User: What surface does this 92-residue minibinder cover on its target, a phage tail fibre protein N-terminal domain-containing protein?

Target sequence: MASTTTITKLSKNKILKARAGIKALPAVTQMAFGNGADGTPSENDNTLKNELLRKDLSSIEQVTDTNFRYICTLSREELANTAINEMALCDAEGDLVMIRTCSDKNKDDDEEMTFAFDDIF

Starting binder: MDKFIKELLDSAADGTERHLFIDGKRIVWRAPRENKKGEVYMLFQDIEGLTKKERKKLYKAVEKKVKDKKVLKKLKKALENSKEKELYIKVQ

Predicted structure:
């Protein structure tokens, strides 16, 4: 399965509300991981198919003026002996901003895995 | 192509990285890279400080995941002979 990332419609709506001065845009704060992916994510999706773990971002990097990179590292014990095939960025309200599905990434207990989302305009 | 090596190659498309721990030392195992000739190599970084015993442990950690005997043979030879901080192991 090819890796595919989709921005959620809910996130697009929140951005538009912030530009219109209706409500402040909540910060992106966490990444979520799961193993329930069964296809390409839809912009209408608001959850992972089978969320296993949600944790705070390890770092945020500004790559360019229009590209921010959100990074999360899973420790050796986190999701050990688990296939990971879906992930998402989460905002401070708990809503998914971006969803990625991919082929199974089999994580053992002797490794860390680092995941990144690029948010690009 | 070996199932796990294909998984590593697919992970290159989304930037996923793996770090192995050998006796507390962090070793970078990067997804396969293709050179200009179409040859594909997987890469290990930060290995220059590993002892002979630690290099055997690294080989075992890779053998647990990779089943292609030709790739494993190349890795074993490289780990025994190299003093470099990086290893490029041809997988295709």
């Amino acid at each position: 399965m090819a890796s595919t990332t989709t921005i959620t419609k809910l996130s697009k709506n929140k951005i538009l509300k912030a530009r219109a001065g209706i409500k402040a845009l909540p910060a992106v704060t966490q990444m979520a991981f799961g193993n329930g992916a069964d296809g390409t994510p839809s912009e209408n999706d608001n959850t992972l198919k089978n969320e296993l773990l949600r944790k705070d971002l390890s770092s945020i990097e500004q790559v360019t003026d229009t590209n921010f990179r959100y990074i999360c590292t899973l420790s050796r014990e986190e999701l050990a002996n688990t296939a990971i095939n879906e992930m998402a960025l989460c905002d401070a309200e708990g809503d998914l901003v971006m969803i990625r599905t991919c082929s199974d990434k089999n994580k053992d207990d002797d490794e860390e895995m680092t995941f990144a989302f690029d948010d690009i305009f | 192509m070996d199932k796990f090596i294909k998984e590593l190659l697919d992970s290159a498309a989304d930037g996923t990285e793996r770090h192995l721990f050998i006796d507390g030392k962090r070793i970078v195992w990067r997804a396969p890279r293709e050179n200009k000739k179409g040859e594909v190599y997987m890469l290990f970084q930060d290995i220059e400080g590993l002892t002979k015993k630690e290099r055997k442990k690294l080989y075992k950690a890779v053998e647990k995941k990779v089943k292609d005997k030709k790739v494993l043979k190349k890795l074993k030879k490289a780990l025994e002979n190299s003093k470099e901080k990086e290893l490029y192991i041809k997988v295709q």

Reply: It mainly covers the target's strands and acidic loop from Lys105 to Phe115. The binder's first strand pairs backbone to backbone with the target's Asp110, Glu112 and Thr114. Its first helix lies against Lys105 and Asn106, and its second reaches Asp108 and Asp110. All structures and outcomes here are computed predictions, with nothing measured experimentally.

Each variant is compared with the incumbent, the best design so far. Substitutions are always in the binder, and the partners they touch belong to the target.

User: In the first strand, binder His19 makes a backbone hydrogen bond with Glu112. What does H19K do?

Reply: It is predicted to be harmless but no improvement, so the starting design stays. Lysine keeps the same bond, probably because main-chain pairing asks little of this side chain.

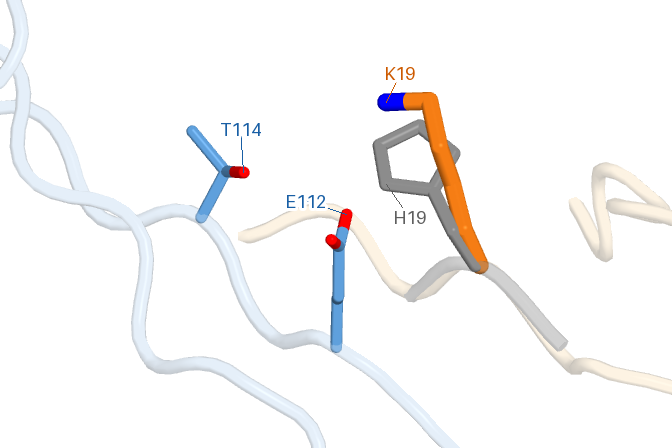
H19K beside target Glu112 and Thr114, with the old side chain gray, the new one orange and target residues blue. These views use one predicted model apiece and draw its polar contacts as dashes; some don't hold up in repeat predictions, and the text doesn't count them.

User: Binder Asp14, in the first helix, hydrogen-bonds to Ser3, touches Arg100 and forms a salt bridge with Lys105. How does D14P fare?

Reply: This variant is inferior by the score and is dropped. Proline rests against Ala116 and Asp118 instead, and binder Glu7 loses its hydrogen bonds to Asn106. Lacking both a charge and a backbone amide hydrogen, proline may unsettle the helix and shift its placement.

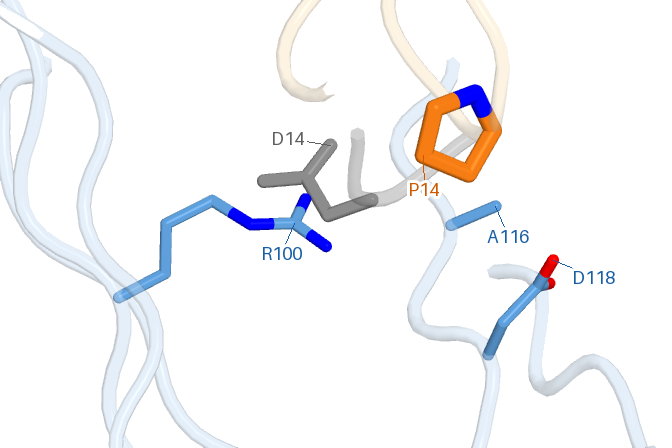
D14P with target Arg100, Ala116 and Asp118, the old binder overlaid on the new pose.

User: What about F21I? Binder Phe21 lies against Arg76 and Glu112 while its backbone pairs with Asp110.

Reply: The substitution is predicted to be helpful, and Ile21 enters the incumbent. It keeps those contacts and also meets Glu111, although binder Ser11 loses its hydrogen bond to Lys105. Beta-branched side chains favor strands, so isoleucine may steady the pairing.

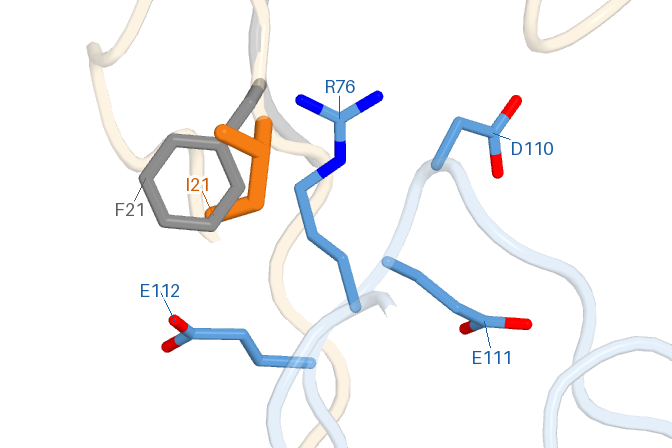
F21I among target Arg76, Asp110, Glu111 and Glu112.

User: Suppose E17L, L20Y and I21N come together in that strand. Binder Glu17 pairs with Thr114, Leu20 grazes Asp110 and Glu111, and Ile21 sits as just described.

Reply: By the score the result is far inferior, and the incumbent stands. Leu17 keeps its pairing and Tyr20 hydrogen-bonds to Glu111, but Asn21 loses the backbone bond to Asp110 and nearly all its packing. That loss is a plausible cause, though the substitutions are not separated.

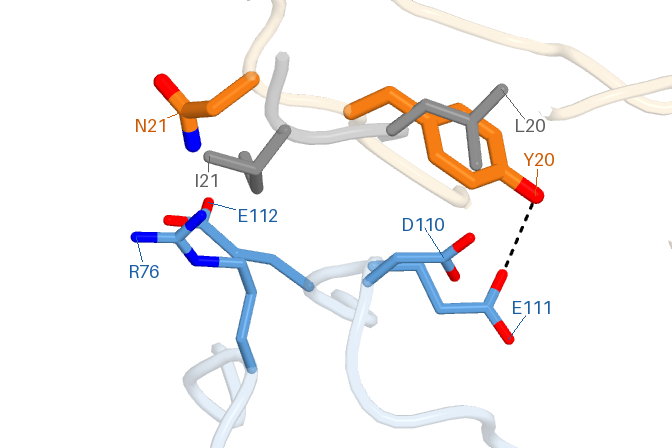
I21N and L20Y with target Arg76, Asp110, Glu111 and Glu112.

User: And L20K alone, replacing that leucine's faint contact with Asp110 and Glu111?

Reply: This one is superior by the score and is carried forward. Lys20 forms salt bridges with Asp108, Asp110 and Glu111, while binder Lys65 gives up its bridge to Asp110. A positive charge probably complements this acidic cluster as leucine cannot.

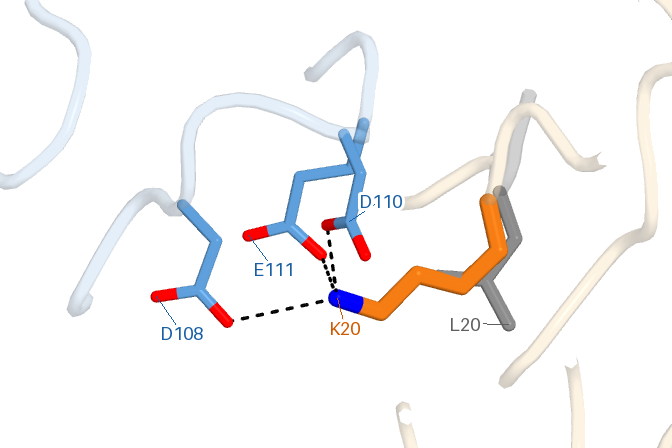
L20K facing target Asp108, Asp110 and Glu111.

User: How about F4I, K20R and K64R? Binder Phe4 has no lasting target contact, Lys20 bridges the acidic cluster, and Lys64 now only brushes Asp110.

Reply: Together they are predicted to be very harmful, so none is kept. Arg20 bridges Asp108 and Asp110 but no longer Glu111, Arg64 bridges Asp110, and Ile4 stays off the interface. Arginine may fit the cluster less well, or losing Phe4 may disturb the binder's own fold.

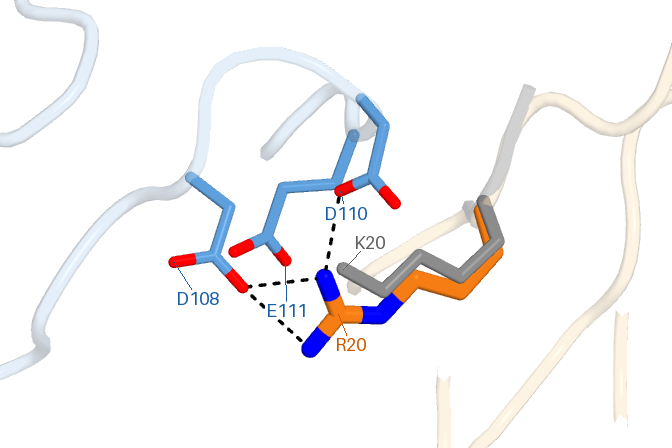
K20R beside target Asp108, Asp110 and Glu111.

User: In the second helix, binder Lys65 leans on Asp108 and forms a salt bridge with it. What happens with K65R?

Reply: The variant is about level by the score, leaving the incumbent in place. Arginine keeps the bridge and also touches Asn106, which suggests that either positive side chain serves here.

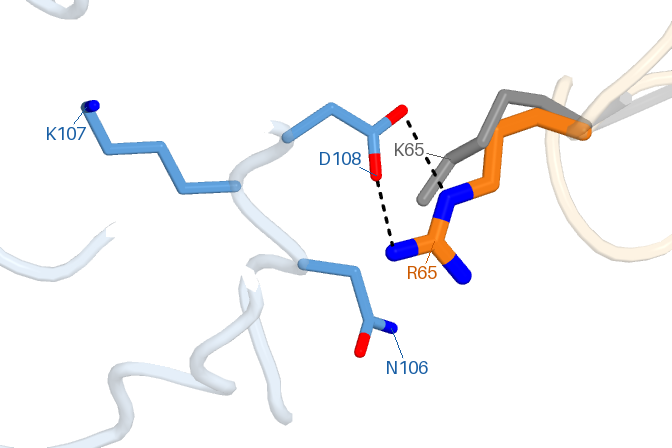
K65R near target Asn106, Lys107 and Asp108.

User: What does H19K do on this incumbent, where binder His19 still pairs with Glu112?

Reply: Again it is predicted to be harmless, and it is not adopted. The backbone bond persists, and binder Arg26 gains packing against Glu112, apparently too little to matter.

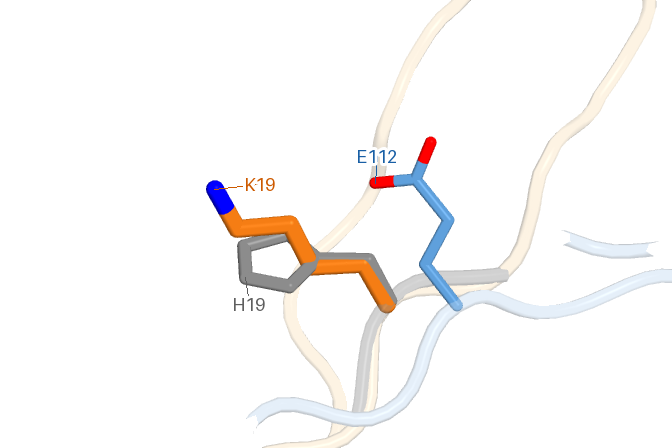
H19K next to target Glu112.

User: Consider T16S, H19F and R26T. Binder Thr16, in a loop, touches Lys105 and Phe115, His19 pairs with Glu112, and Arg26 forms a salt bridge with Glu112 from the second strand.

Reply: The combination is far inferior by the score and is discarded. The binder cannot be placed reliably on the target, so there are no new contacts to interpret. Losing threonine's methyl group or arginine's charge could contribute, as could phenylalanine's bulk.

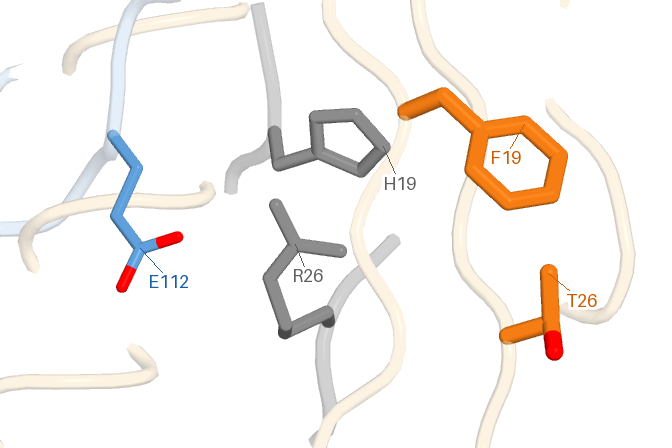
H19F and R26T near target Glu112, with the variant superimposed on the earlier design's pose.

User: What of S11D, W29M and K65R? Binder Ser11 is again hydrogen-bonded to Lys105, Trp29 has no stable target contact, and Lys65 bridges Asp108.

Reply: This set is predicted to be helpful, and all of it passes into the incumbent. Asp11 forms a salt bridge with Lys105, Met29 skims Edge-on past Glu111, and Arg65 keeps Asp108 while hydrogen-bonding to the backbone of Asn106. Since K65R alone changes little, the gain probably involves the other substitutions or the combination.

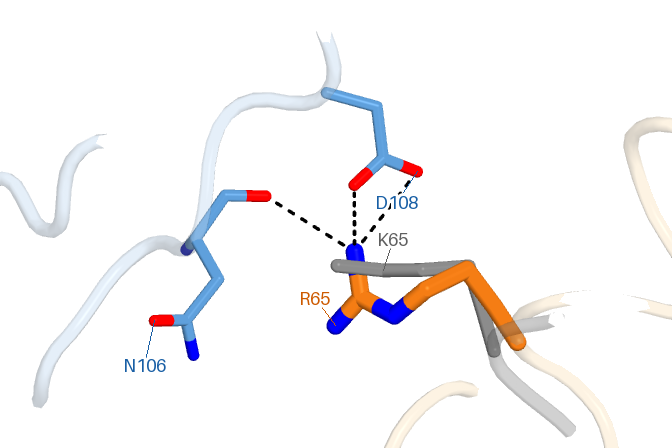
K65R with target Asn106 and Asp108.

User: With binder Asp11 now bridging Lys105, how does D11T compare?

Reply: It comes out roughly equal by the score, and Asp11 stays. Threonine simply rests against Lys105, and binder Glu7 regains contact with that lysine. The salt bridge therefore looks dispensable, and it may not explain the preceding gain.

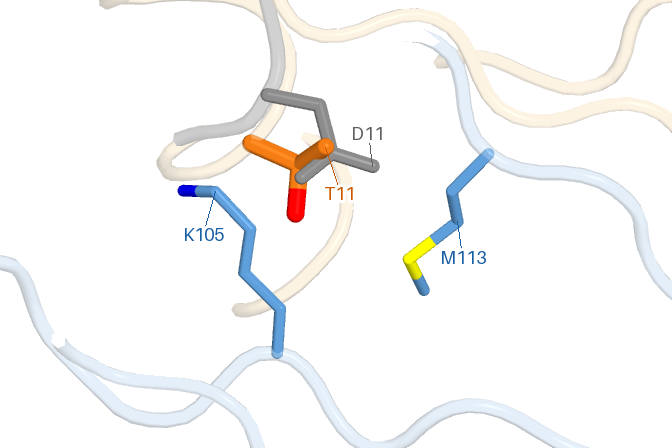
D11T beside target Lys105 and Met113.

User: Binder Glu17 shares a backbone hydrogen bond with Thr114. What follows from E17Q?

Reply: Removing the charge is predicted to be harmless, with no change of incumbent. Gln17 makes the same bond, which presumably has no need of the carboxylate.

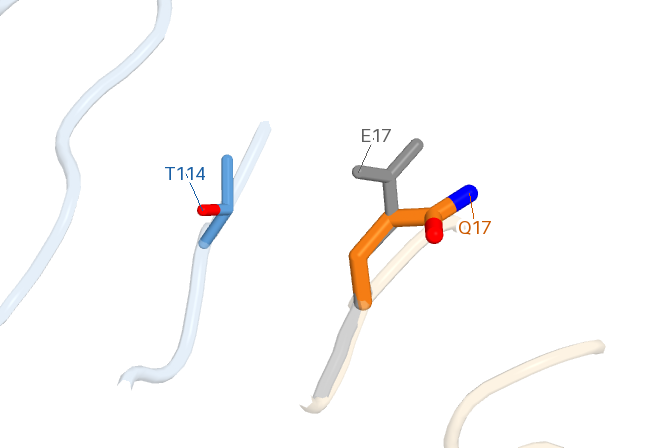
E17Q alongside target Thr114.

User: And E17K, which reverses the charge of that same partner of Thr114?

Reply: It is neither superior nor inferior by the score, so Glu17 remains. Lysine also preserves the pairing, supporting the idea that this position works through its main chain.

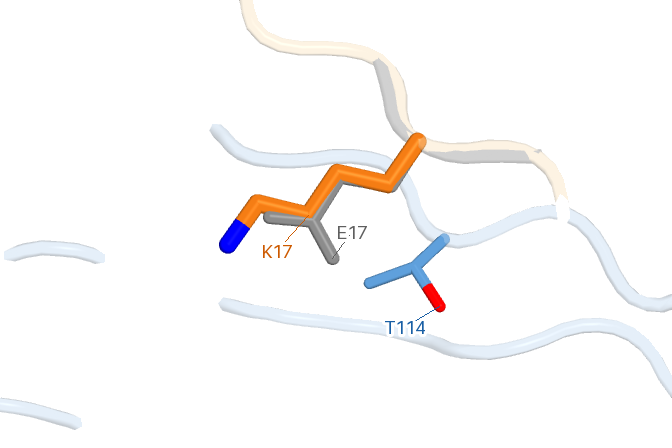
E17K alongside target Thr114.

User: Take D14Q, M29N and A61Y. Binder Asp14 bonds to Ser3 and bridges Lys105, while Met29 and Ala61 just reach Glu111 and Asp110, respectively.

Reply: These are predicted to be strongly harmful together and are set aside. Gln14 trades the salt bridge for a hydrogen bond and loses its bond to Ser3, while Asn29 has no steady partner. Tyr61 presses against Asp110 and hydrogen-bonds to Glu111, and binder Lys20 loses its bridge to Asp108. Crowding at the acidic loop or the missing charge at position 14 could be responsible.

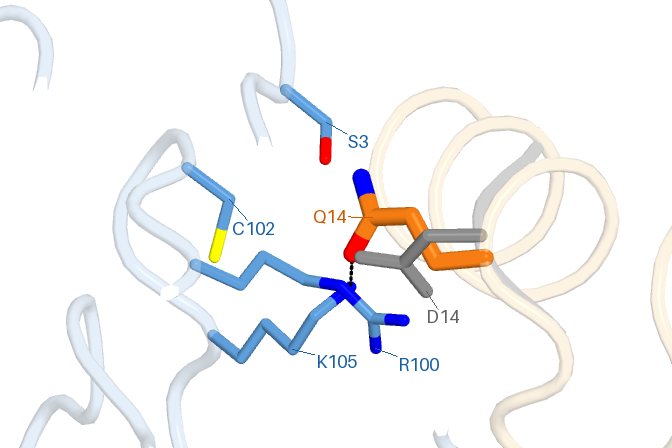
D14Q among target Ser3, Arg100, Cys102 and Lys105.

User: Binder Arg18 lies against Glu111 and Met113, forms a salt bridge with Glu111 and hydrogen-bonds to the backbone of Asn106. What does R18F do?

Reply: The variant is markedly inferior by the score, and arginine is retained. Phenylalanine keeps the packing but loses the polar interactions, and binder Glu7 also loses its hold on the Asn106 backbone. Bulk alone seems insufficient here, where arginine's charged tip probably ties together both sides of the target's loop.

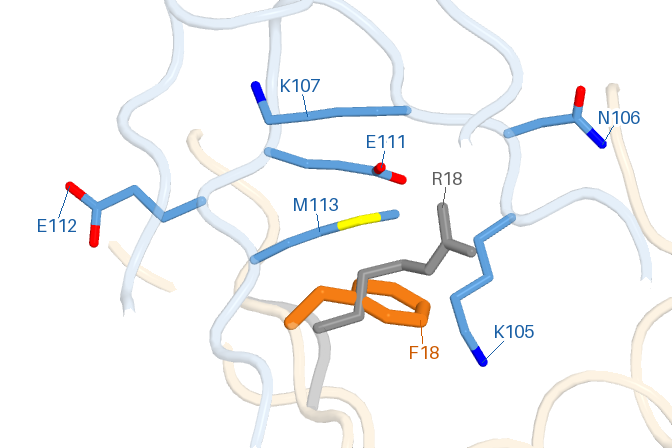
R18F with target Lys105, Asn106, Lys107, Glu111, Glu112 and Met113.

User: How do K20G, R26V and R65N fare? Binder Lys20 bridges the acidic cluster, Arg26 bridges Glu112, and Arg65 holds Asp108 and Asn106.

Reply: They are predicted to be severely harmful, so the incumbent holds. Gly20 and Asn65 hardly reach the target, and Val26 makes no sustained contact. The lost salt bridges are a likely cause, though glycine may also loosen the strand, and no single substitution can be blamed.

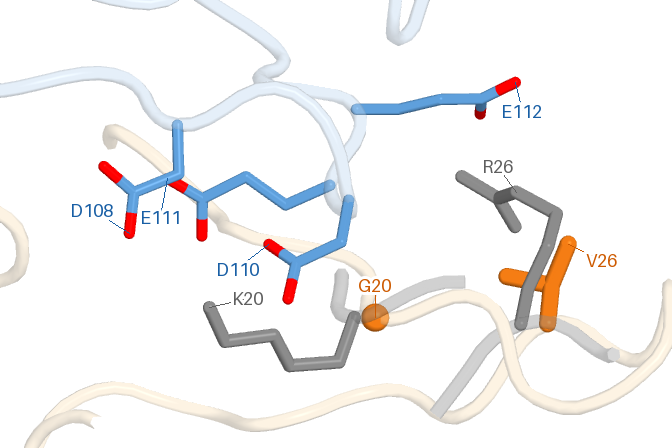
K20G and R26V facing target Asp108, Asp110, Glu111 and Glu112.

User: Binder His19 still pairs with Glu112 in the present incumbent. What is the effect of H19K here?

Reply: It is essentially tied by the score, and histidine stays. Lys19 keeps the pairing. Binder Asp14 loses its hydrogen bond to Ser3 and binder Lys64 its bridge to Asp110, suggesting that neither contact is essential.

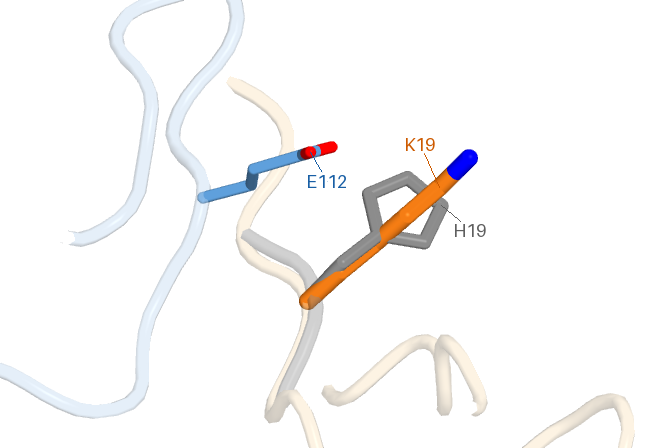
H19K beside target Glu112.

User: Which design is best overall?

Reply: It is the incumbent carrying S11D, L20K, F21I, W29M and K65R. It is far superior to the start by the score, and its interface is predicted with confidence.

Final binder: MDKFIKELLDDAADGTERHKIIDGKRIVMRAPRENKKGEVYMLFQDIEGLTKKERKKLYKAVEKRVKDKKVLKKLKKALENSKEKELYIKVQ

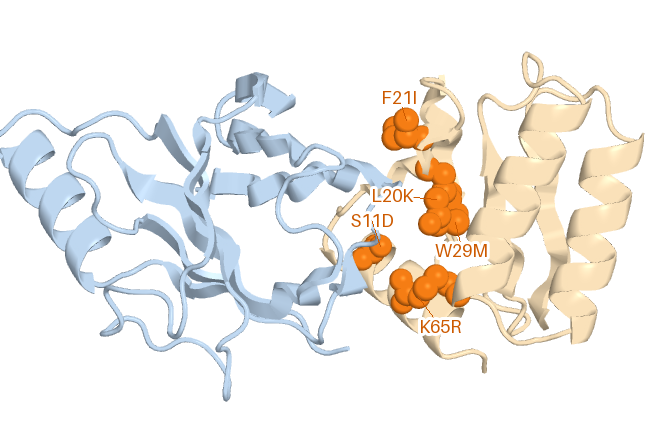
The whole final complex, with the target pale blue, the binder pale orange and side chains that differ from the start as orange spheres.

User: What does this target want from a binder?

Reply: The predictions favor a strand paired with the target's Asp110, Glu112 and Thr114, surrounded by positive side chains. The clearest support is for binder Arg18, reaching Asn106 and Glu111, for Lys20 in the acidic cluster, and for a branched, hydrophobic Ile21. Binder Arg26, Lys64 and Arg65 add salt bridges, though their individual worth is uncertain. Around the target's Lys105 and Asn106, the modelled binder supplies the acidic Glu7, Asp11 and Asp14, with Thr16 packed alongside.

Binder positions 17 and 19 tolerate lysine while keeping their backbone bonds, position 11 accepts threonine, and position 65 takes lysine or arginine. The predictions disfavor proline at 14 and phenylalanine at 18. Less certainly, because the evidence comes from combined substitutions, they also disfavor asparagine at 21 and stripping away the positive charges that face the target's acidic residues.